Q: The target is ribosomal-protein-alanine acetyltransferase from Loigolactobacillus.

Target sequence: MWKKFKSWYNGLQHLKPVVDFPDQTVTLNGQNFVYRRAVEADVEGLLAVERACYAGTTPWDRFAFLAELRKFDKSLYVVLELDHQIQAFIGCWFTQDESHITNLAVLPKWQNLGMGHFLMASMIQIAQDLPSWCVTLEVRVSNEPAKHLYHRLGFSDQGIKRAYYSANHEDALDMCLPLRQHQPVPKTVSSLS

Starting binder sequence: MDEYSYRQRFRRAAAKRFLADREELGLEFEEPEEVARFLKREYGLSDDDVEWVMLMLFAMGAF

Co-folded model of the target and the binder:
Amino acid sequence: MWKKFKSWYNGLQHLKPVVDFPDQTVTLNGQNFVYRRAVEADVEGLLAVERACYAGTTPWDRFAFLAELRKFDKSLYVVLELDHQIQAFIGCWFTQDESHITNLAVLPKWQNLGMGHFLMASMIQIAQDLPSWCVTLEVRVSNEPAKHLYHRLGFSDQGIKRAYYSANHEDALDMCLPLRQHQPVPKTVSSLS
Amino acid sequence: MDEYSYRQRFRRAAAKRFLADREELGLEFEEPEEVARFLKREYGLSDDDVEWVMLMLFAMGAF
Repeated sequence: MWKKFKSWYNGLQHLKPVVDFPDQTVTLNGQNFVYRRAVEADVEGLLAVERACYAGTTPWDRFAFLAELRKFDKSLYVVLELDHQIQAFIGCWFTQDESHITNLAVLPKWQNLGMGHFLMASMIQIAQDLPSWCVTLEVRVSNEPAKHLYHRLGFSDQGIKRAYYSANHEDALDMCLPLRQHQPVPKTVSSLS
Repeated sequence: MDEYSYRQRFRRAAAKRFLADREELGLEFEEPEEVARFLKREYGLSDDDVEWVMLMLFAMGAF
């Protein structure tokens, strides 16, 4: 049993990454960050950013991060790293229909200094080169700073998901950014062309 | 983006549900495809969600 599941897991490692993301250096706020793909060894760093952002809690647990990082043929997580420590990250998963932003976190000391905007804009640019015709996300209806950022990036409100966040029954705002380079393929075109 | 992704919370809850159901019902699986079919049929998961849930189960040491 274990050997068959391990073989299944190892077979996934031969899949092609959804995005070829080479390491880069970016200058933000007078500092040179390493901007790179997150790997499984980064999970503790990702959790540390979340603990700093959420008063010691981690909305995403270790297993959720590991699953996202291991599914590199459909998911991309990237980090901004300074002095060998993760300072911020963004995650996205990709389907043929949409690029869905799954997580965005910036250490408090870097918040409101444009780092979240940089990460979102960078991921939106990556999505424009893929089959998706929109970028999507959910955000707490109470999270005014995040909603403001997403509206400035061109996201529009798509609807409310009631009691989406089970712990406090908070609604989520569903948001979408249409991508100009892609259009939906008509569902019936193959038999009529 | 918020600290909770709907899709990831859903996938994590499904993984925890599977572990509880497997133990409670005494289910045994020999092939990854059997787990995939169970998740799809019993939990109504899409093919993409099934794969994510199986990755979470693997990360949790379920296999």

A: All structures and effects discussed here come from computation, not from experimental measurement.

Q: What does p.Glu51Trp/p.Phe58Ile do to the binder?

A: It gives a predicted loss. Originally, binder Glu51 forms a salt bridge with target Lys71, and binder Phe58 rests against target Phe5, Lys6 and Tyr9. Losing either the charge or the ring could matter, but the mutant cannot be placed reliably, so its contacts are unknown.

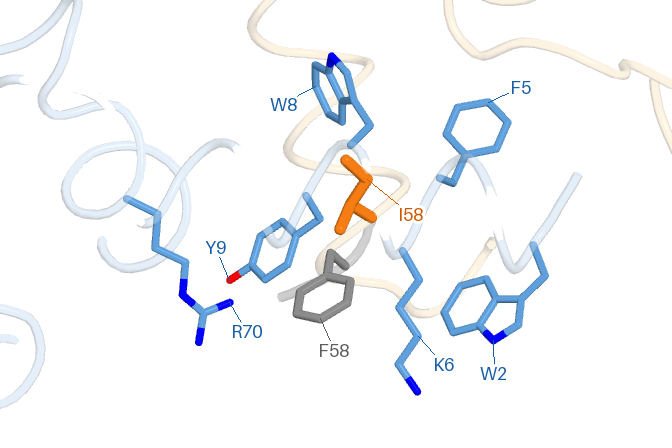
Binder p.Phe58Ile, with the old side chain gray and the new one orange, is shown with target Phe5, Lys6 and Tyr9 in blue. Here and below, any dashes link polar atoms that lie close in one sampled model; a bond that most other predictions lack is treated as absent in the text.

Q: How about p.Tyr4Phe/p.Gln8His?

A: Predicted affinity is about unchanged, so the starting design stays. The binder's loop residue 4 trades target Pro59 and Tyr165 for Trp60. Its residue 8 gives up a hydrogen bond to target Glu68 but reaches Trp93. These exchanges may offset each other.

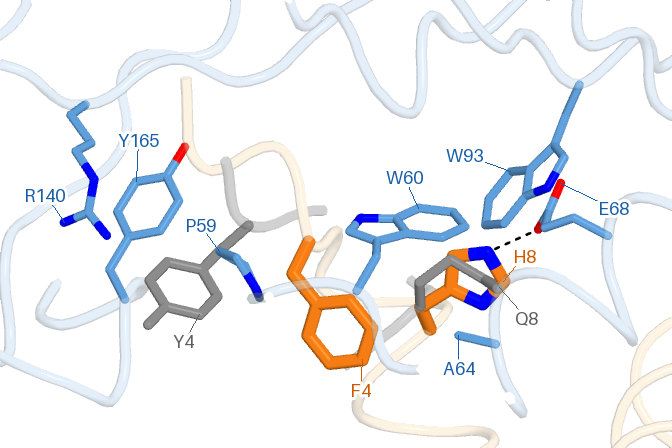
Binder p.Tyr4Phe/p.Gln8His is shown with target Pro59, Trp60, Glu68 and Trp93.

Q: And p.Tyr6Arg/p.Met60Arg?

A: This mutant is a poorer predicted binder. Binder Tyr6 lies against target Tyr164, and binder Met60 against target Phe63. Charged replacements may suit those aromatic neighbors less well, though there is no dependable pose to confirm it.

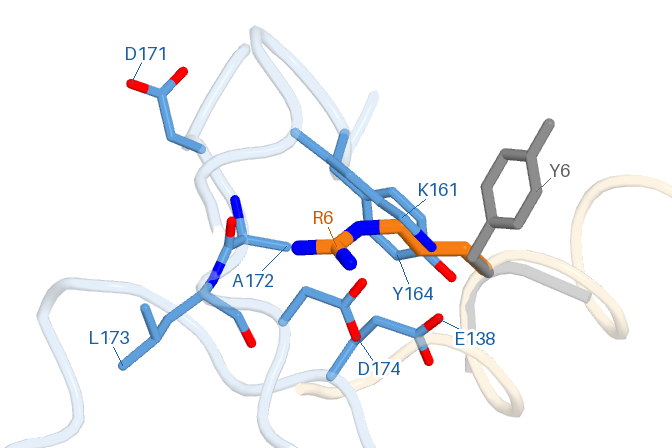
Binder p.Tyr6Arg is laid onto the earlier design's pose, with target Glu138, Lys161 and Tyr164.

Q: What comes of p.Glu31Gln/p.Trp52Glu?

A: Predicted affinity decreases. The mutations neutralize binder Glu31, which pairs with target Lys4, and put an acid where binder Trp52 touches target Ala67, Glu68, Lys71 and Ser75. Repulsion from that Glu68 is plausible, but the new arrangement is uncertain.

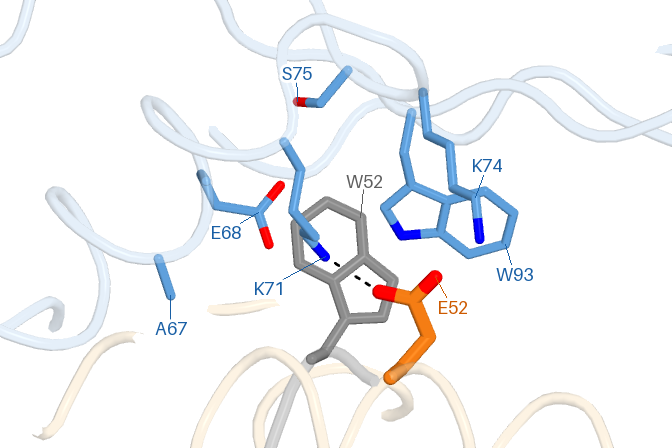
Binder p.Trp52Glu appears with target Ala67, Glu68, Lys71 and Ser75.

Q: What about p.Tyr6Arg/p.Trp52Phe/p.Leu55Ala?

A: The predicted effect is negative. Leu55, in the binder's third helix, sits among target Trp8, Tyr9, Leu12, Ala67 and Lys71. Alanine probably underfills that space, although three mutations and an unresolved pose leave the cause open.

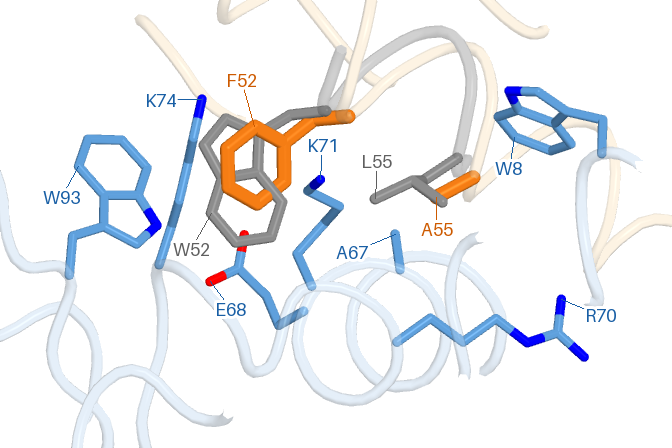
Binder p.Trp52Phe/p.Leu55Ala is drawn with target Trp8, Ala67, Lys71 and Trp93.

Q: How does p.Ser5His/p.Met60Ala fare?

A: It is computed to be unfavorable. Histidine adds bulk where binder Ser5 meets target Thr102, while alanine shortens the side chain that reaches target Phe63. Crowding or lost packing could be responsible, but no trustworthy structure distinguishes them.

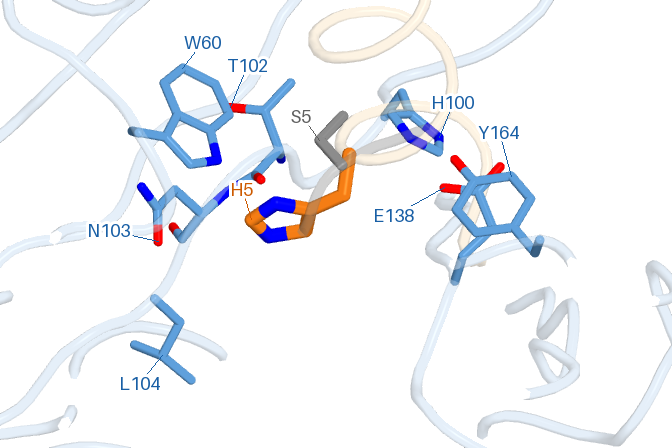
Binder p.Ser5His is overlaid on the earlier design's pose, with target Trp60, His100 and Thr102.

Q: And the pairing p.Ser5His/p.Tyr6Arg?

A: That is also a predicted loss. It alters the binder residues touching target Thr102 and Tyr164, and the new contacts cannot be assigned. Both mutants with binder His5 lose ground, hinting that a small residue fits better there.

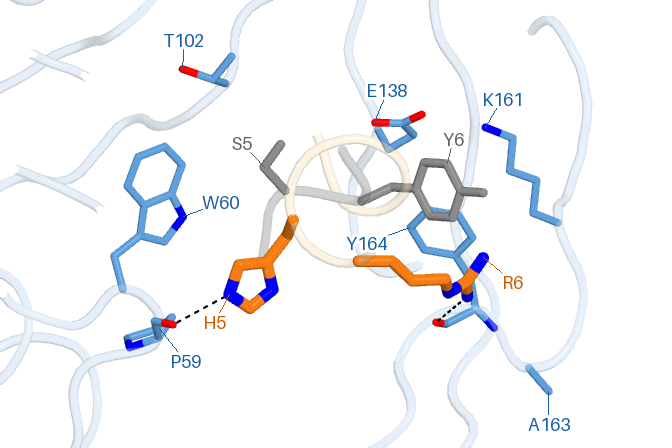
Binder p.Ser5His/p.Tyr6Arg appears with target Thr102, Glu138 and Tyr164.

Q: What happens with p.Leu55Phe/p.Met56Phe?

A: Predicted affinity decreases. Binder Leu55 and Met56 both lean on target Ala67, with the methionine also touching target Ala64. Two rigid rings may be too bulky against this target helix, though the mutant's placement is unclear.

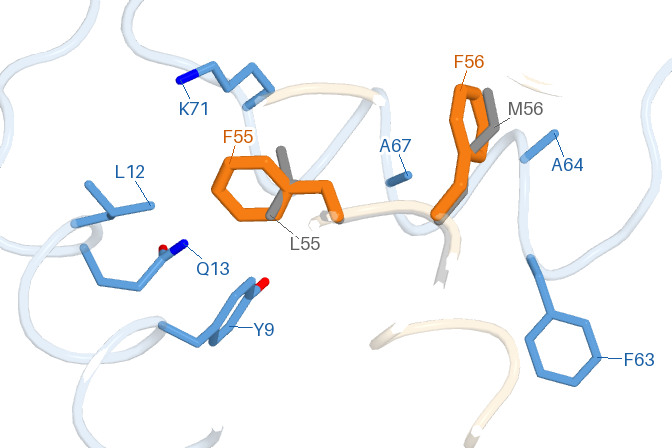
Binder p.Leu55Phe/p.Met56Phe is shown with target Tyr9, Leu12, Ala64 and Ala67.

Q: What about p.Trp52Phe/p.Leu55Ile?

A: It brings a large predicted gain and becomes the running best. Binder Phe52 keeps target Ala67, Glu68 and Lys71 and exchanges Ser75 for Trp93. Binder Ile55 retains all of leucine's partners and adds target Arg70. Both remain hydrophobic, so a better match of shape is a likely reason. Binder Phe52 also occurs in the earlier losing mutant with Ala55, and neither mutation can take sole credit.

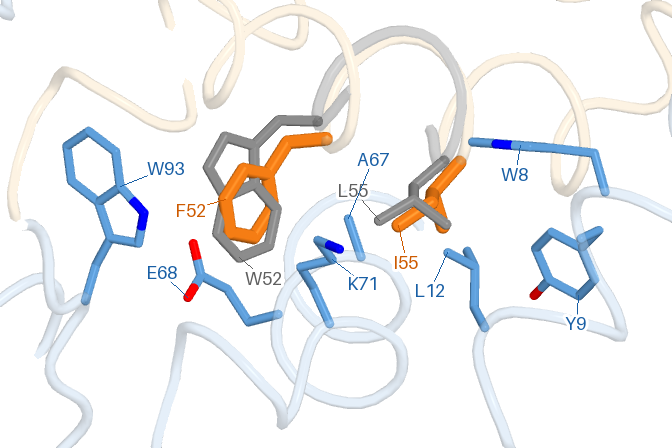
Binder p.Trp52Phe/p.Leu55Ile is drawn with target Trp8, Tyr9, Leu12, Lys71 and Trp93.

Q: On that background, what does p.Gln8Tyr/p.Arg11Trp do?

A: The predicted effect is strongly negative. Binder Tyr8 still hydrogen-bonds to target Glu68 but lacks glutamine's bond to the backbone of target Ala64. Binder Trp11 only grazes that Glu68, where arginine forms a salt bridge. Weakening these polar links from the first helix may explain the drop.

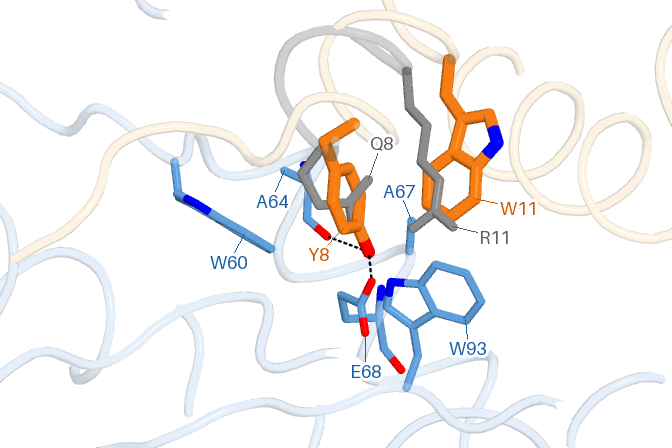
Binder p.Gln8Tyr/p.Arg11Trp appears with target Trp60, Ala64 and Glu68.

Q: And p.Tyr6Arg/p.Gln8Tyr?

A: It is computed to be roughly neutral and is not kept. Binder Arg6 loses tyrosine's bond to the target Ser166 backbone and approaches the like-charged target Lys161. Binder Tyr8 bonds to target Asp61 instead of Ala64 and Glu68, and binder Asp2 gains a salt bridge with target Arg140, perhaps compensating. Tyrosine at position 8 is thus tolerable in some settings.

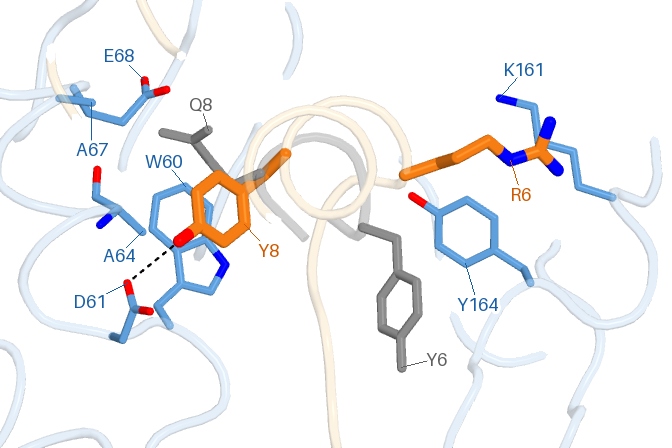
Binder p.Tyr6Arg/p.Gln8Tyr is shown with target Asp61, Ala64, Lys161 and Tyr164.

Q: How does p.Glu3Gly/p.Arg11Trp compare?

A: It is a poorer predicted binder than the running best. Binder Glu3 has a salt bridge to target Arg140 and hydrogen bonds to target Asn143 and Tyr165, whereas glycine offers only a backbone bond to target Trp60. Binder Trp11 touches target Glu68 without pairing charges. Either missing salt bridge could contribute.

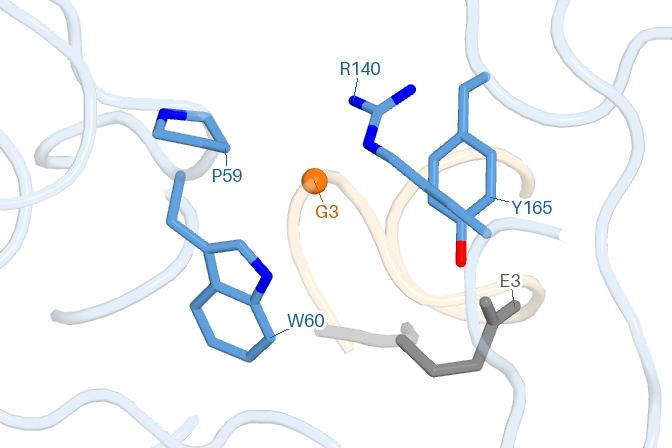
Binder p.Glu3Gly is shown with target Trp60, Arg140 and Tyr165, the old binder laid onto the new pose.

Q: What is the effect of p.Tyr4Ile/p.Arg11Tyr/p.Asp48Pro?

A: Predicted affinity decreases sharply. Binder Ile4 keeps target Pro59 and Trp60 but loses Tyr54 and Asn103. Binder Tyr11 finds no stable partner, and the salt bridges from positions 11 and 48 to target Glu68 and Lys74 disappear. Proline might also disturb the binder's third helix.

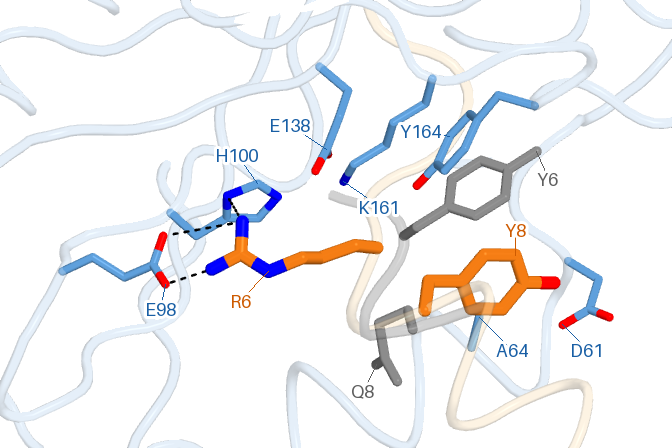
Binder p.Tyr6Arg/p.Gln8Tyr is drawn with target Glu98, His100 and Glu138, the old binder laid onto the new pose.

Q: Does any mutant come between p.Glu3Gly/p.Arg11Trp and that one?

A: Yes, p.Tyr6Arg/p.Arg7Phe/p.Gln8Tyr comes between them, and it leaves predicted affinity about level with the same running best. Binder Arg6 forms salt bridges with target Glu98 and Glu138, and binder Phe7 adds target His100 to its Trp93 contact. Meanwhile, binder Tyr8 lacks glutamine's hydrogen bonds and binder Arg11 loses its bridge to target Glu68, which may cancel the benefit.

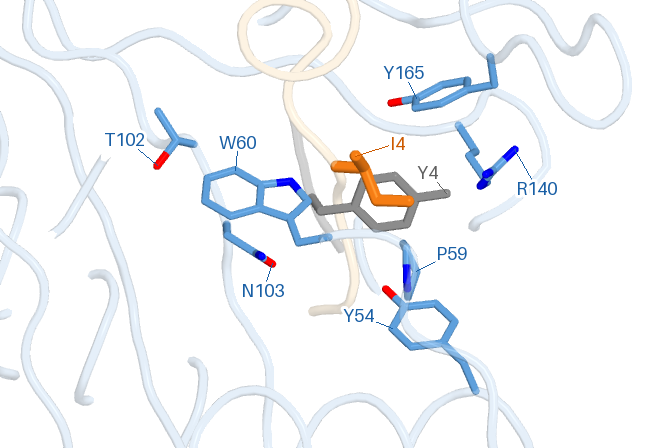
Binder p.Tyr4Ile appears with target Tyr54, Pro59, Trp60 and Asn103.

Q: What does p.Gln8Tyr/p.Ile55Ala give?

A: It gives a large predicted loss. Alanine removes much of the binder side chain nestled against target Trp8, Tyr9 and Leu12, and no reliable pose emerges. Since binder Tyr8 is sometimes tolerated, lost packing at position 55 is the likelier cause.

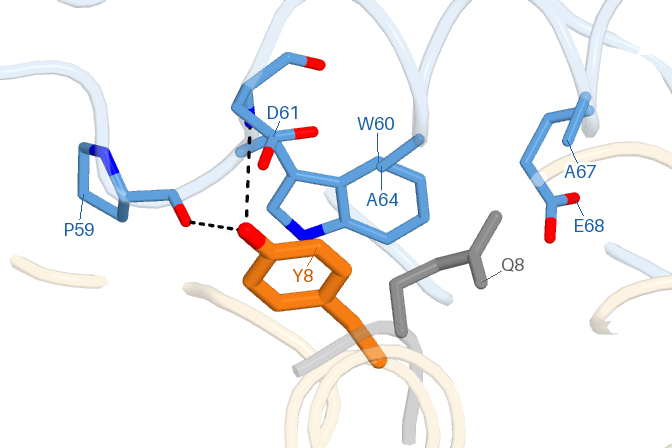
Binder p.Gln8Tyr is shown with target Trp60, Ala64 and Glu68.

Q: And p.Tyr6Glu/p.Phe58Val?

A: Predicted affinity increases, and both mutations join the running best. Binder Glu6 stays against target Tyr164 and Tyr165 and bonds to the side chain as well as the backbone of target Ser166. Binder Val58 gives up target Trp2, Phe5 and Lys6, keeping Tyr9 and adding Trp8. The extra hydrogen bonding may help, but the two contributions cannot be separated.

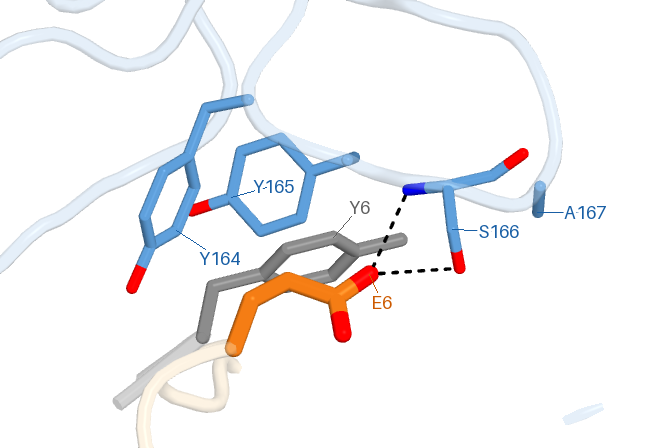
Binder p.Tyr6Glu is drawn with target Tyr164, Tyr165 and Ser166.

Q: How about p.Gln8Tyr/p.Phe52Tyr/p.Ile55Leu?

A: This is a much poorer predicted binder. Binder Tyr8 adds a bond to the target Pro59 backbone, and binder Leu55 keeps isoleucine's partners. Binder Tyr52 bonds to target Ser75 and Trp93 but leaves Ala67, while binder Met56 loses target Phe63. Packing may suffer, but the contacts do not readily explain so large a drop.

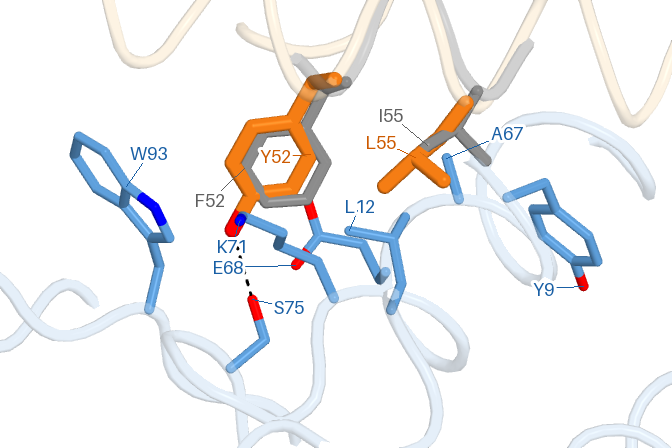
Binder p.Phe52Tyr/p.Ile55Leu appears with target Tyr9, Ala67, Ser75 and Trp93.

Q: What happens with p.Glu6Arg/p.Arg7Phe/p.Ala59Leu?

A: The predicted effect is positive, making this the running best. The pose shifts, and binder Arg6 leaves target Ser166 to pair with target Glu98 and Glu138. Binder Phe7 extends from target Trp93 to Thr95, Glu98 and His100. Binder Leu59 covers target Tyr9, Phe63, Leu66 and Ala67, where alanine reaches only Phe63. Charge pairing and fuller packing plausibly act together. Unlike the neutral mutant with Arg6 and Phe7, this binder also retains Gln8.

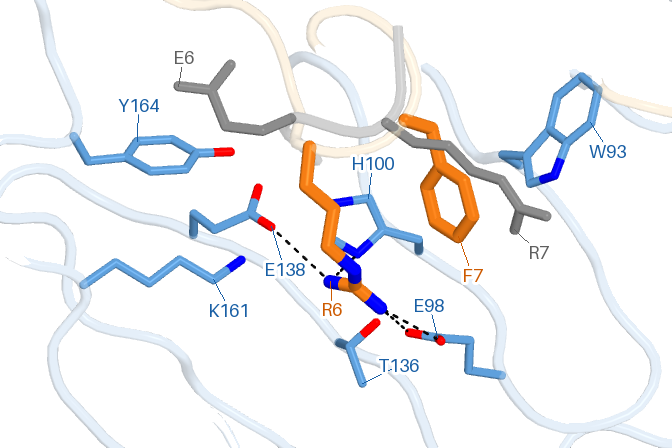
Binder p.Glu6Arg/p.Arg7Phe is shown with target Trp93, Glu98, His100 and Glu138, the old binder laid onto the new pose.

Q: Which design is best overall?

A: That one, a far better predicted binder than the start. It carries p.Tyr6Arg/p.Arg7Phe/p.Trp52Phe/p.Leu55Ile/p.Phe58Val/p.Ala59Leu.

Final binder sequence: MDEYSRFQRFRRAAAKRFLADREELGLEFEEPEEVARFLKREYGLSDDDVEFVMIMLVLMGAF

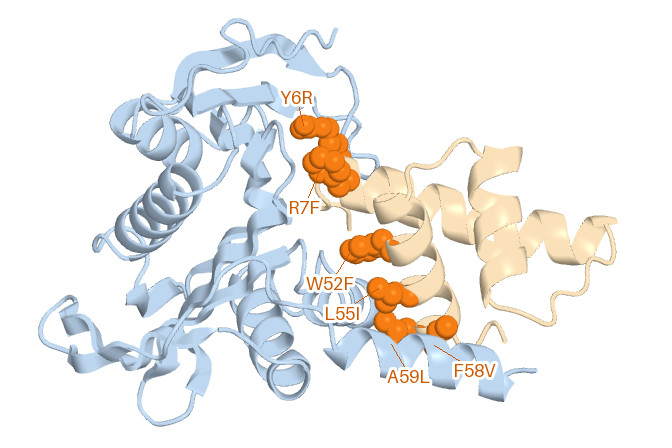
The whole final complex shows the target in pale blue, the binder in pale orange and the side chains changed from the start as orange spheres.

Q: What does this target want from a binder?

A: The predictions favor a closely fitted hydrophobic face on the binder's third helix: Phe52 by target Trp93, Ile55 and Val58 against target Trp8 and Tyr9, and Leu59 by target Phe63 and Leu66. On the first helix, they favor Arg6 toward target Glu98 and Glu138 when accompanied by aromatic Phe7 and hydrogen-bonding Gln8. Around these, the binder keeps acidic Glu3, Glu31, Asp48 and Glu51 facing target Arg140, Lys4, Lys74 and Lys71, respectively.

They disfavor binders with alanine at 55, paired phenylalanines at 55 and 56, glutamate or tyrosine at 52, histidine at 5, or replacements for Arg11 or Met60. Every mutant combines mutations, so these preferences remain inferences that depend on the surrounding sequence.